Redesigning a Minibinder Against a MarR Regulator from Helicobacter mustelae

The surface covered by the binder was largely helical, with basic, nonpolar and amide side chains lying beside a patch of glutamates. It belonged to a putative MarR transcriptional regulator from Helicobacter mustelae, possibly one domain of the full protein. All structures and binding effects described here were predicted by computation, not measured in a laboratory.

Target sequence: MEQSHTQESIAVLENNDIIKKIFAIEKKVRAIIVESLRQFDIGFEQAKLLMILEAHEQKSKEAIHAKRIAEILCKDKTTISRAIQVLEGKGLILCQKGSGDKRAIEISLTKEGKRLVGIVYNVKIHHIQKFHQHFTQEEKENLTRLLSHLLEILE

Starting binder, 75 residues: MKKEYREILFAIIKESFGNVNLTEEEKEKIWELFKKALPEDIDIDFFTYYIYRAFANPDISIEKLYKIFKEELKR

The predicted pose of the binder on its target:
Amino acid sequence: MEQSHTQESIAVLENNDIIKKIFAIEKKVRAIIVESLRQFDIGFEQAKLLMILEAHEQKSKEAIHAKRIAEILCKDKTTISRAIQVLEGKGLILCQKGSGDKRAIEISLTKEGKRLVGIVYNVKIHHIQKFHQHFTQEEKENLTRLLSHLLEILE
Amino acid sequence: MKKEYREILFAIIKESFGNVNLTEEEKEKIWELFKKALPEDIDIDFFTYYIYRAFANPDISIEKLYKIFKEELKR
């Protein structure tokens, strides 16, 4: 009884510690990104929208529509529309009516939006360099493998 | 051109291609090639943006990446 309870407590602590560490890391990464973008006065969700625009522009020369962004972010149309209004008002994105369907709003990065994406990339590079300083190559490969396996389990 | 830009380029190369065993001579040759494409006073955030954009398709050679980088700078 006492031995079984101790083993369950250790197992629960280890599982909770791993899950808590994952959430704590995500929270820290989110805070780092938001702080790096303080001059723009935007939140994490708005930064995420900009990174989705960048990812799309890397893959395609065709403009992306607000509807597609809402699908990718799994957010309702109103929530995305508000984020777009904020970003457009700050000069970070350009909204235009589509050449084919004039009701479709096409969204792209402005020059200043591209600079913001560059800031996020520089933050990423800084932390990757810090990561290299604190971990061996074997440790990094093992961590990547284990995290990839966890993602596969969660599908 | 500041030392940090060179460091950014090679950090992105390492991320894109893994641990590439480049000699210092090879690194300097690559750096001189990319440096020729740059405005002397390019903002570091724009530099990083365009390098990442150019490296979006990493299945090509360094020479091809340089060509793509030059084209991205025009956009």

The binder made most of its contacts through its third helix, from Asp45 to Ala56, with further contacts from its first helix. This design was the initial lead, and each candidate was made from the current lead and compared with it.

The first candidate carried Tyr49Arg, and it looked like a large step backward in predicted binding. The binder's Tyr49 had hydrogen-bonded to the target's Glu54 and rested against Glu54, Lys114 and Val117. With arginine, no reliable binding arrangement emerged. A flexible, charged chain was probably a poor substitute for a ring on this partly nonpolar surface.

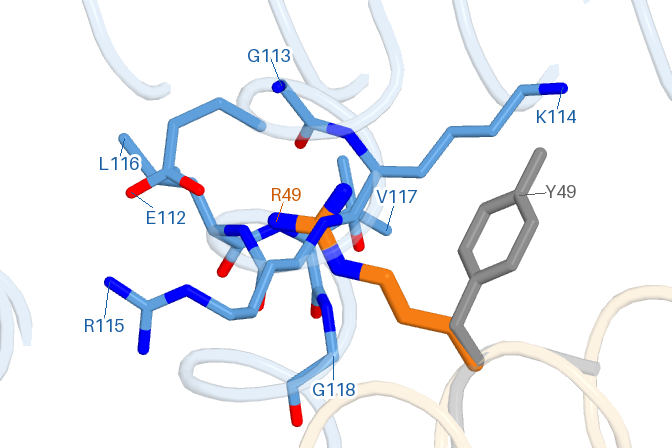
Tyr49Arg laid onto the earlier design's pose near target Lys114, Arg115 and Val117, with the old side chain gray, the new one orange and target residues blue. These views use one predicted model apiece and draw its polar contacts as dashes; the description keeps to bonds found in a majority of the models.

With Tyr49Glu in place, predicted binding was far weaker than for the current lead. The binder again could not be placed with confidence. Since both charges had fared badly, the site seemed to need nonpolar bulk more than an ionic partner.

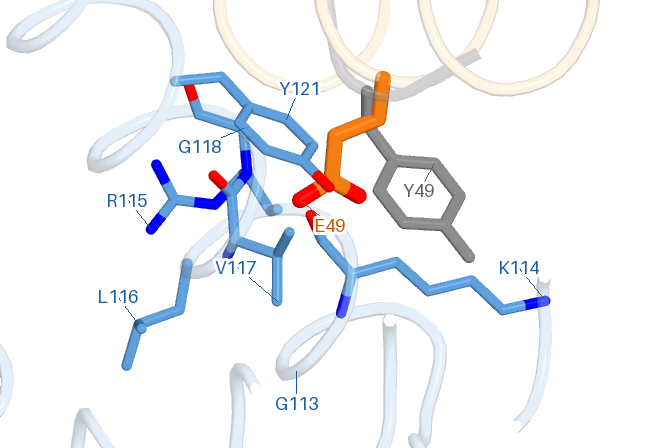
Tyr49Glu laid onto the earlier design's pose near target Lys114, Val117 and Tyr121.

For Phe46Asp, the computed verdict was much worse binding. The binder's Phe46 had lain against the target's Lys111 and Arg115. An acid might seem a natural partner for them, yet the model gave no dependable complex. Lysine and arginine have long hydrocarbon stems, and the ring had probably been covering these.

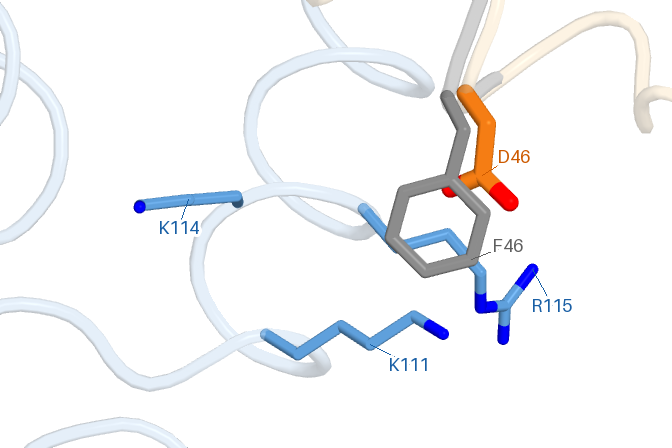
Phe46Asp with target Lys111, Lys114 and Arg115.

The Asp45Glu candidate looked like a step backward in the predictions. The binder's Asp45 had touched the target's Gly118 and Ile119, formed a salt bridge with Arg115 and hydrogen-bonded to Asn122. Glutamate kept the charge but left the pose uncertain, suggesting that one extra methylene was too long for the site.

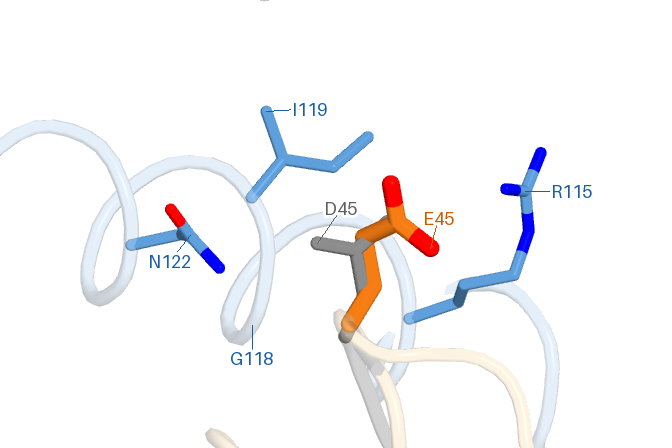
Asp45Glu with target Arg115, Gly118, Ile119 and Asn122.

With Ile44Asn, binding was expected to be far weaker. The binder's Ile44 had only grazed the target's Asn122, so that contact did not explain why the variant lacked a trustworthy pose. The isoleucine may have supported the binder's own fold.

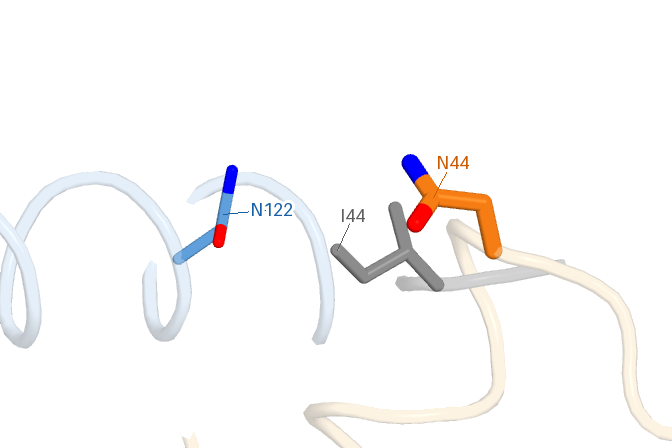
Ile44Asn with target Asn122.

For Phe46Leu with Leu65Asn, the modelled verdict was improved binding, and this candidate became the current lead. Leu46 kept the contacts with the target's Lys111 and Arg115 and added Lys114, consistent with a nonpolar side chain nestling among their stems. The binder's Asp43 now met Arg115, while Asp45 lost its salt bridge to that residue and Lys14 left the target's His132. Position 65 had no steady target contact before or after, but neither edit was tested alone, so the credit could not be divided.

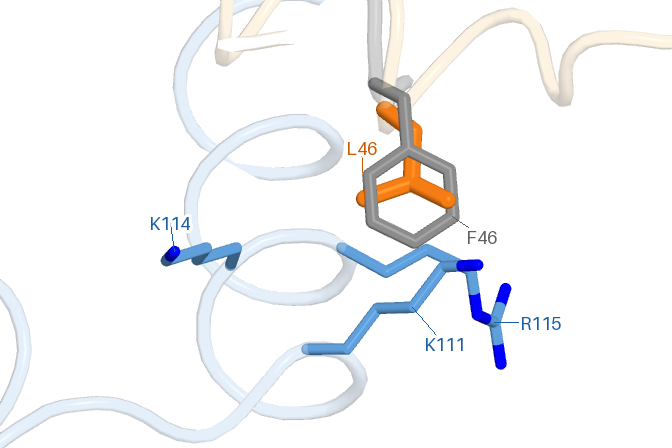
Phe46Leu with target Lys111, Lys114 and Arg115.

The candidate combining Thr48Tyr and Tyr49Trp looked like a major setback for predicted binding. The binder's Thr48 had sat against the target's Tyr121 and Asn122, hydrogen-bonding to the latter, while Tyr49 had occupied the site beside Val117. No convincing pose remained. Enlarging two adjacent residues may have crowded the interface, although either edit could have been responsible.

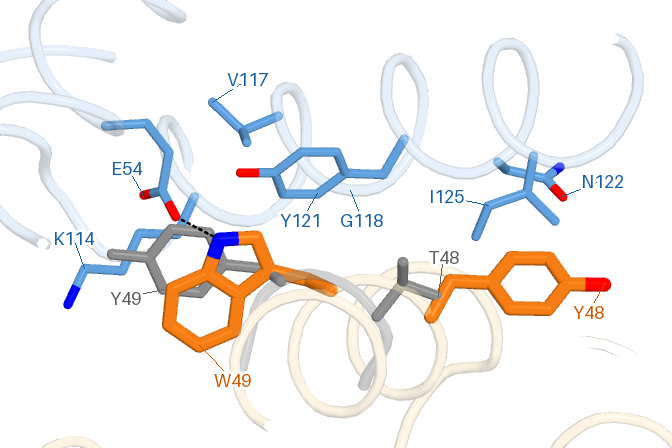
Thr48Tyr and Tyr49Trp with target Glu54, Val117, Tyr121 and Asn122.

With Thr48Phe alone, computed binding was much weaker than for the current lead. The ring reached the target's Gly118 and Ile125 as well as Tyr121 and Asn122, and the binder gained contacts from Glu15 to Ile125 and from Tyr52 to Lys124. However, both position 48 and Asp45 lost their hydrogen bonds to Asn122, Asp45 left Gly118, and Arg53 left the target's Gln58. The added bulk apparently did not repay the loss of a close polar fit.

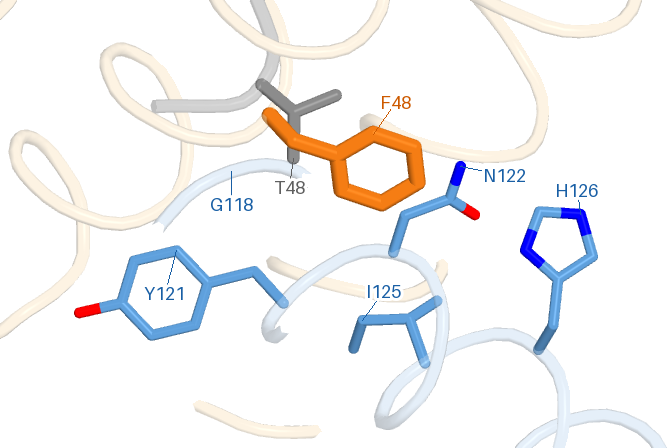
Thr48Phe with target Gly118, Tyr121, Asn122 and Ile125.

For Leu46Asp with Thr48Asn, the verdict was a sharp fall in predicted binding. Leucine's contacts with the target's basic cluster and threonine's bond to Asn122 gave way to an unresolved pose. Aspartate at 46 had already fared badly alone, so the pair revealed little about Asn48.

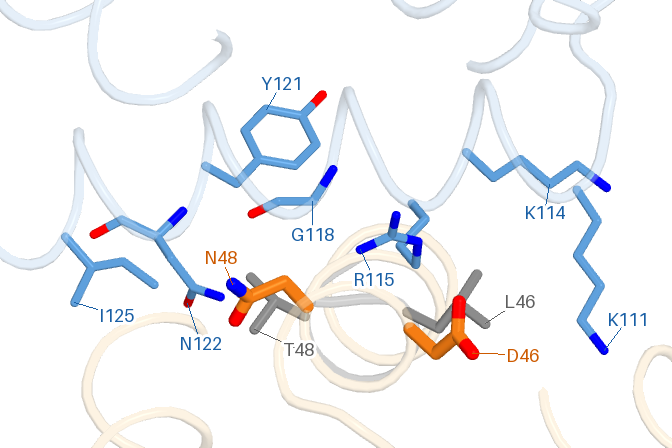
Leu46Asp and Thr48Asn laid onto the earlier design's pose near target Lys111, Arg115, Tyr121 and Asn122.

The Ile12Leu and Leu46Glu candidate looked like a long step backward in the calculations. The binder's Ile12 had touched the target's Ile125, and Leu46 the basic cluster, but the variant could not be positioned reliably. The result fitted a dislike of acids at 46, though Leu12 may have contributed.

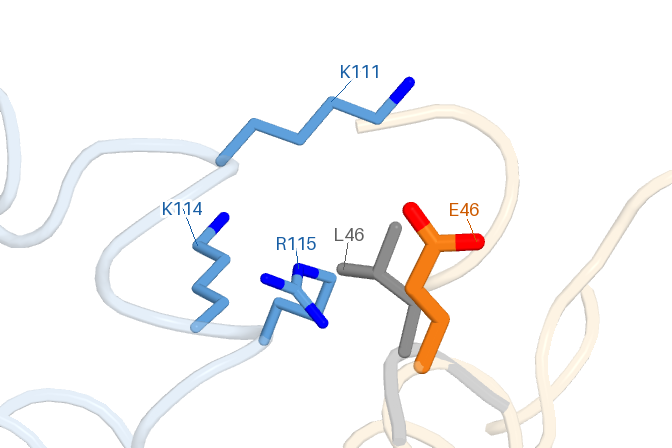
Leu46Glu with target Lys111, Lys114 and Arg115.

With Ile12Gln and Glu15Leu in place, predicted binding was far weaker. Gln12 only brushed the target's Ile125, and Leu15 traded a salt bridge with Lys124 for contact with Ile128. The binder's Tyr52 also lost Ile125 and Asp45 lost Gly118, although Arg53 gained contact with the target's Glu54. Uncovering Ile125 and giving up the ion pair were both plausible costs.

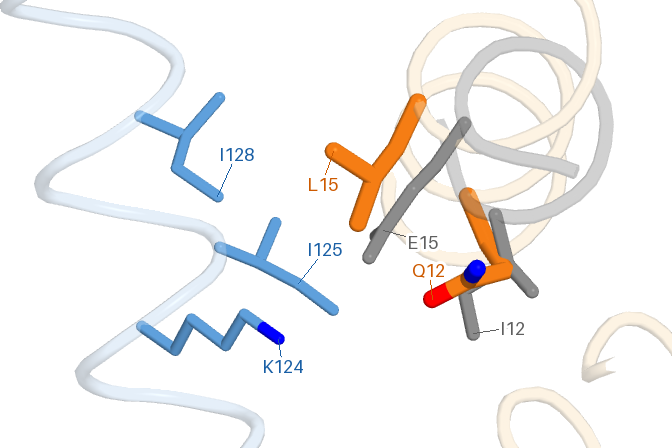
Ile12Gln and Glu15Leu with target Lys124, Ile125 and Ile128.

For Tyr49Phe, the computed verdict was better binding, and this candidate became the current lead. Removing the hydroxyl ended the hydrogen bond to the target's Glu54, but the ring stayed against Glu54, Lys114 and Val117 and also reached Leu109. The gain came even though the binder's Arg53 lost packing with Glu57 and Gln58 and approached the like-charged Lys114. The site evidently valued the ring more than the hydrogen bond.

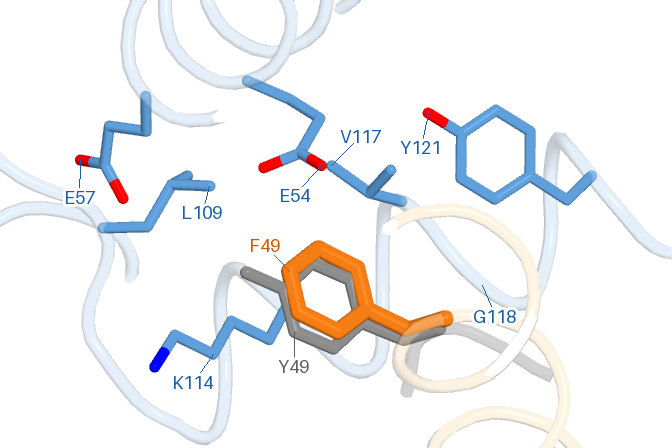
Tyr49Phe with target Glu54, Leu109, Lys114 and Val117.

The candidate with Asp43Ser and Phe49Ile looked like a large step backward in modelled binding. Ser43, in a binder loop, scarcely reached the target's Arg115, against which aspartate had rested. Ile49 kept Glu54 and Val117 but exchanged Leu109 and Lys114 for Gly118 and Tyr121. A shorter, branched residue may have failed to fill the ring's space, but the two effects were entangled.

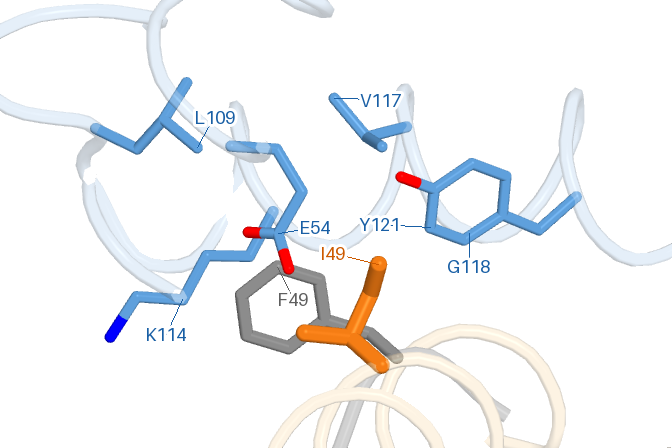
Phe49Ile with target Glu54, Leu109, Lys114, Val117, Gly118 and Tyr121.

With Glu15Thr and Leu46Ile, binding was expected to be much weaker than for the current lead. Glu15 by now only skimmed the target's Ile128, as did threonine. Ile46 kept Lys114 and Arg115 but lost Lys111, while the binder's Tyr50 gained a hydrogen bond to Lys114. Both new residues branch near the backbone and suit helices less well, which may have mattered alongside the lost contact.

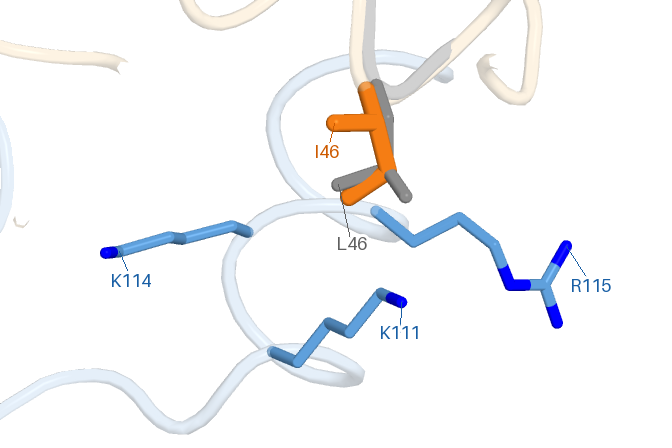
Leu46Ile with target Lys111, Lys114 and Arg115.

For Phe17Leu with Lys67Glu, the verdict was improved predicted binding, and both edits were carried forward. Neither binder position touched the target steadily before or after, so the contacts offered no explanation. A change in the binder's internal packing or overall charge was possible.

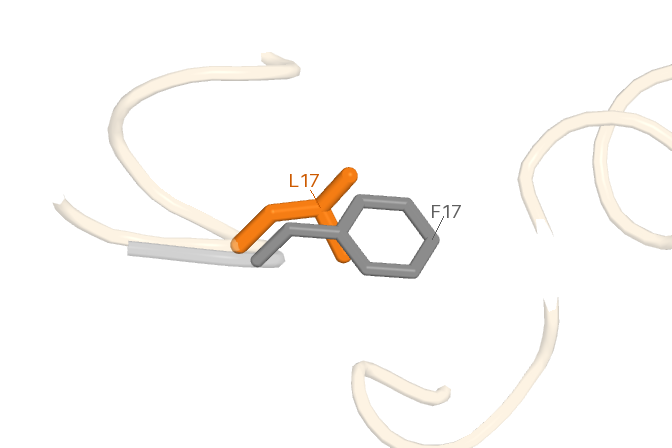
Phe17Leu, with no target residue close enough to be drawn.

The Asp43Ser candidate looked like a step backward in predicted binding and was set aside. Serine again made only glancing contact with the target's Arg115, suggesting that aspartate's size and charge were useful there. The drop was smaller than when Phe49Ile accompanied it, hinting that Ile49 had added a cost, although the leads differed.

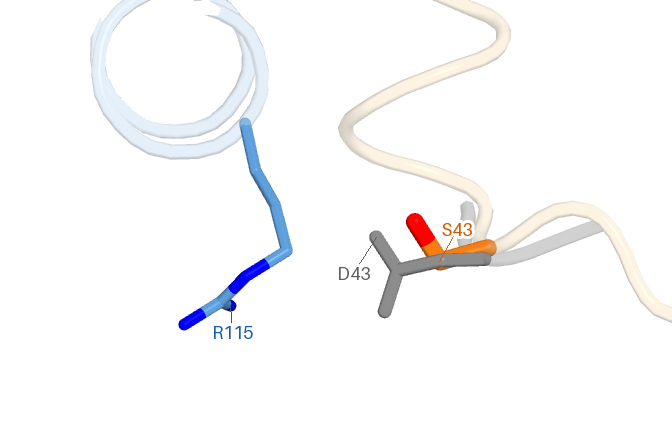
Asp43Ser with target Arg115.

The best design overall carried Phe17Leu, Phe46Leu, Tyr49Phe, Leu65Asn and Lys67Glu. It was predicted to bind far better than the starting design, with a confidently modelled interface.

Final binder: MKKEYREILFAIIKESLGNVNLTEEEKEKIWELFKKALPEDIDIDLFTFYIYRAFANPDISIEKNYEIFKEELKR

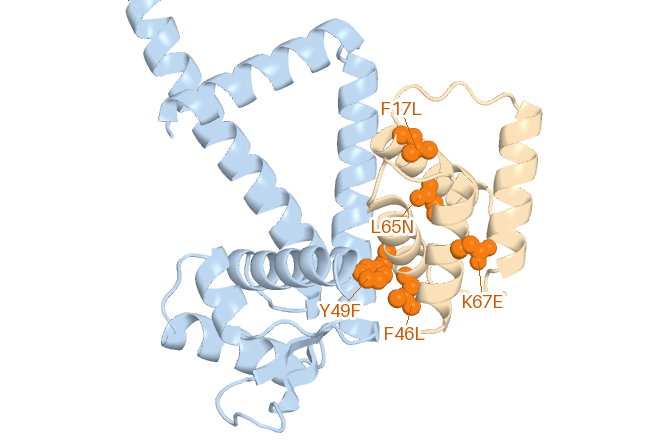
The whole final complex, with the target pale blue, the binder pale orange and the side chains that differ from the start shown as orange spheres.

Against this target, the predictions favored a binder helix with closely fitted side chains. Position 49 did best with phenylalanine against the target's Glu54, Leu109, Lys114 and Val117. Position 46 needed a nonpolar residue, leucine in the best design, against Lys111, Lys114 and Arg115. Short polar residues suited the surface around the target's Asn122, with the binder's Asp45 and Thr48 hydrogen-bonding to it, while Asp43 was preferred to serine beside Arg115 and Ile44 was worth keeping.

Around this core, the binder's Ile12 and Tyr52 covered the target's Ile125, Glu15 lay against Ile128, Arg53 formed salt bridges with Glu54 and Glu57, and Ala56 met Gln58, though none of these was edited alone. The predictions argued against either charge at 49, an acid at 46 despite its basic neighbors, a longer acid at 45 and a bulky ring at 48.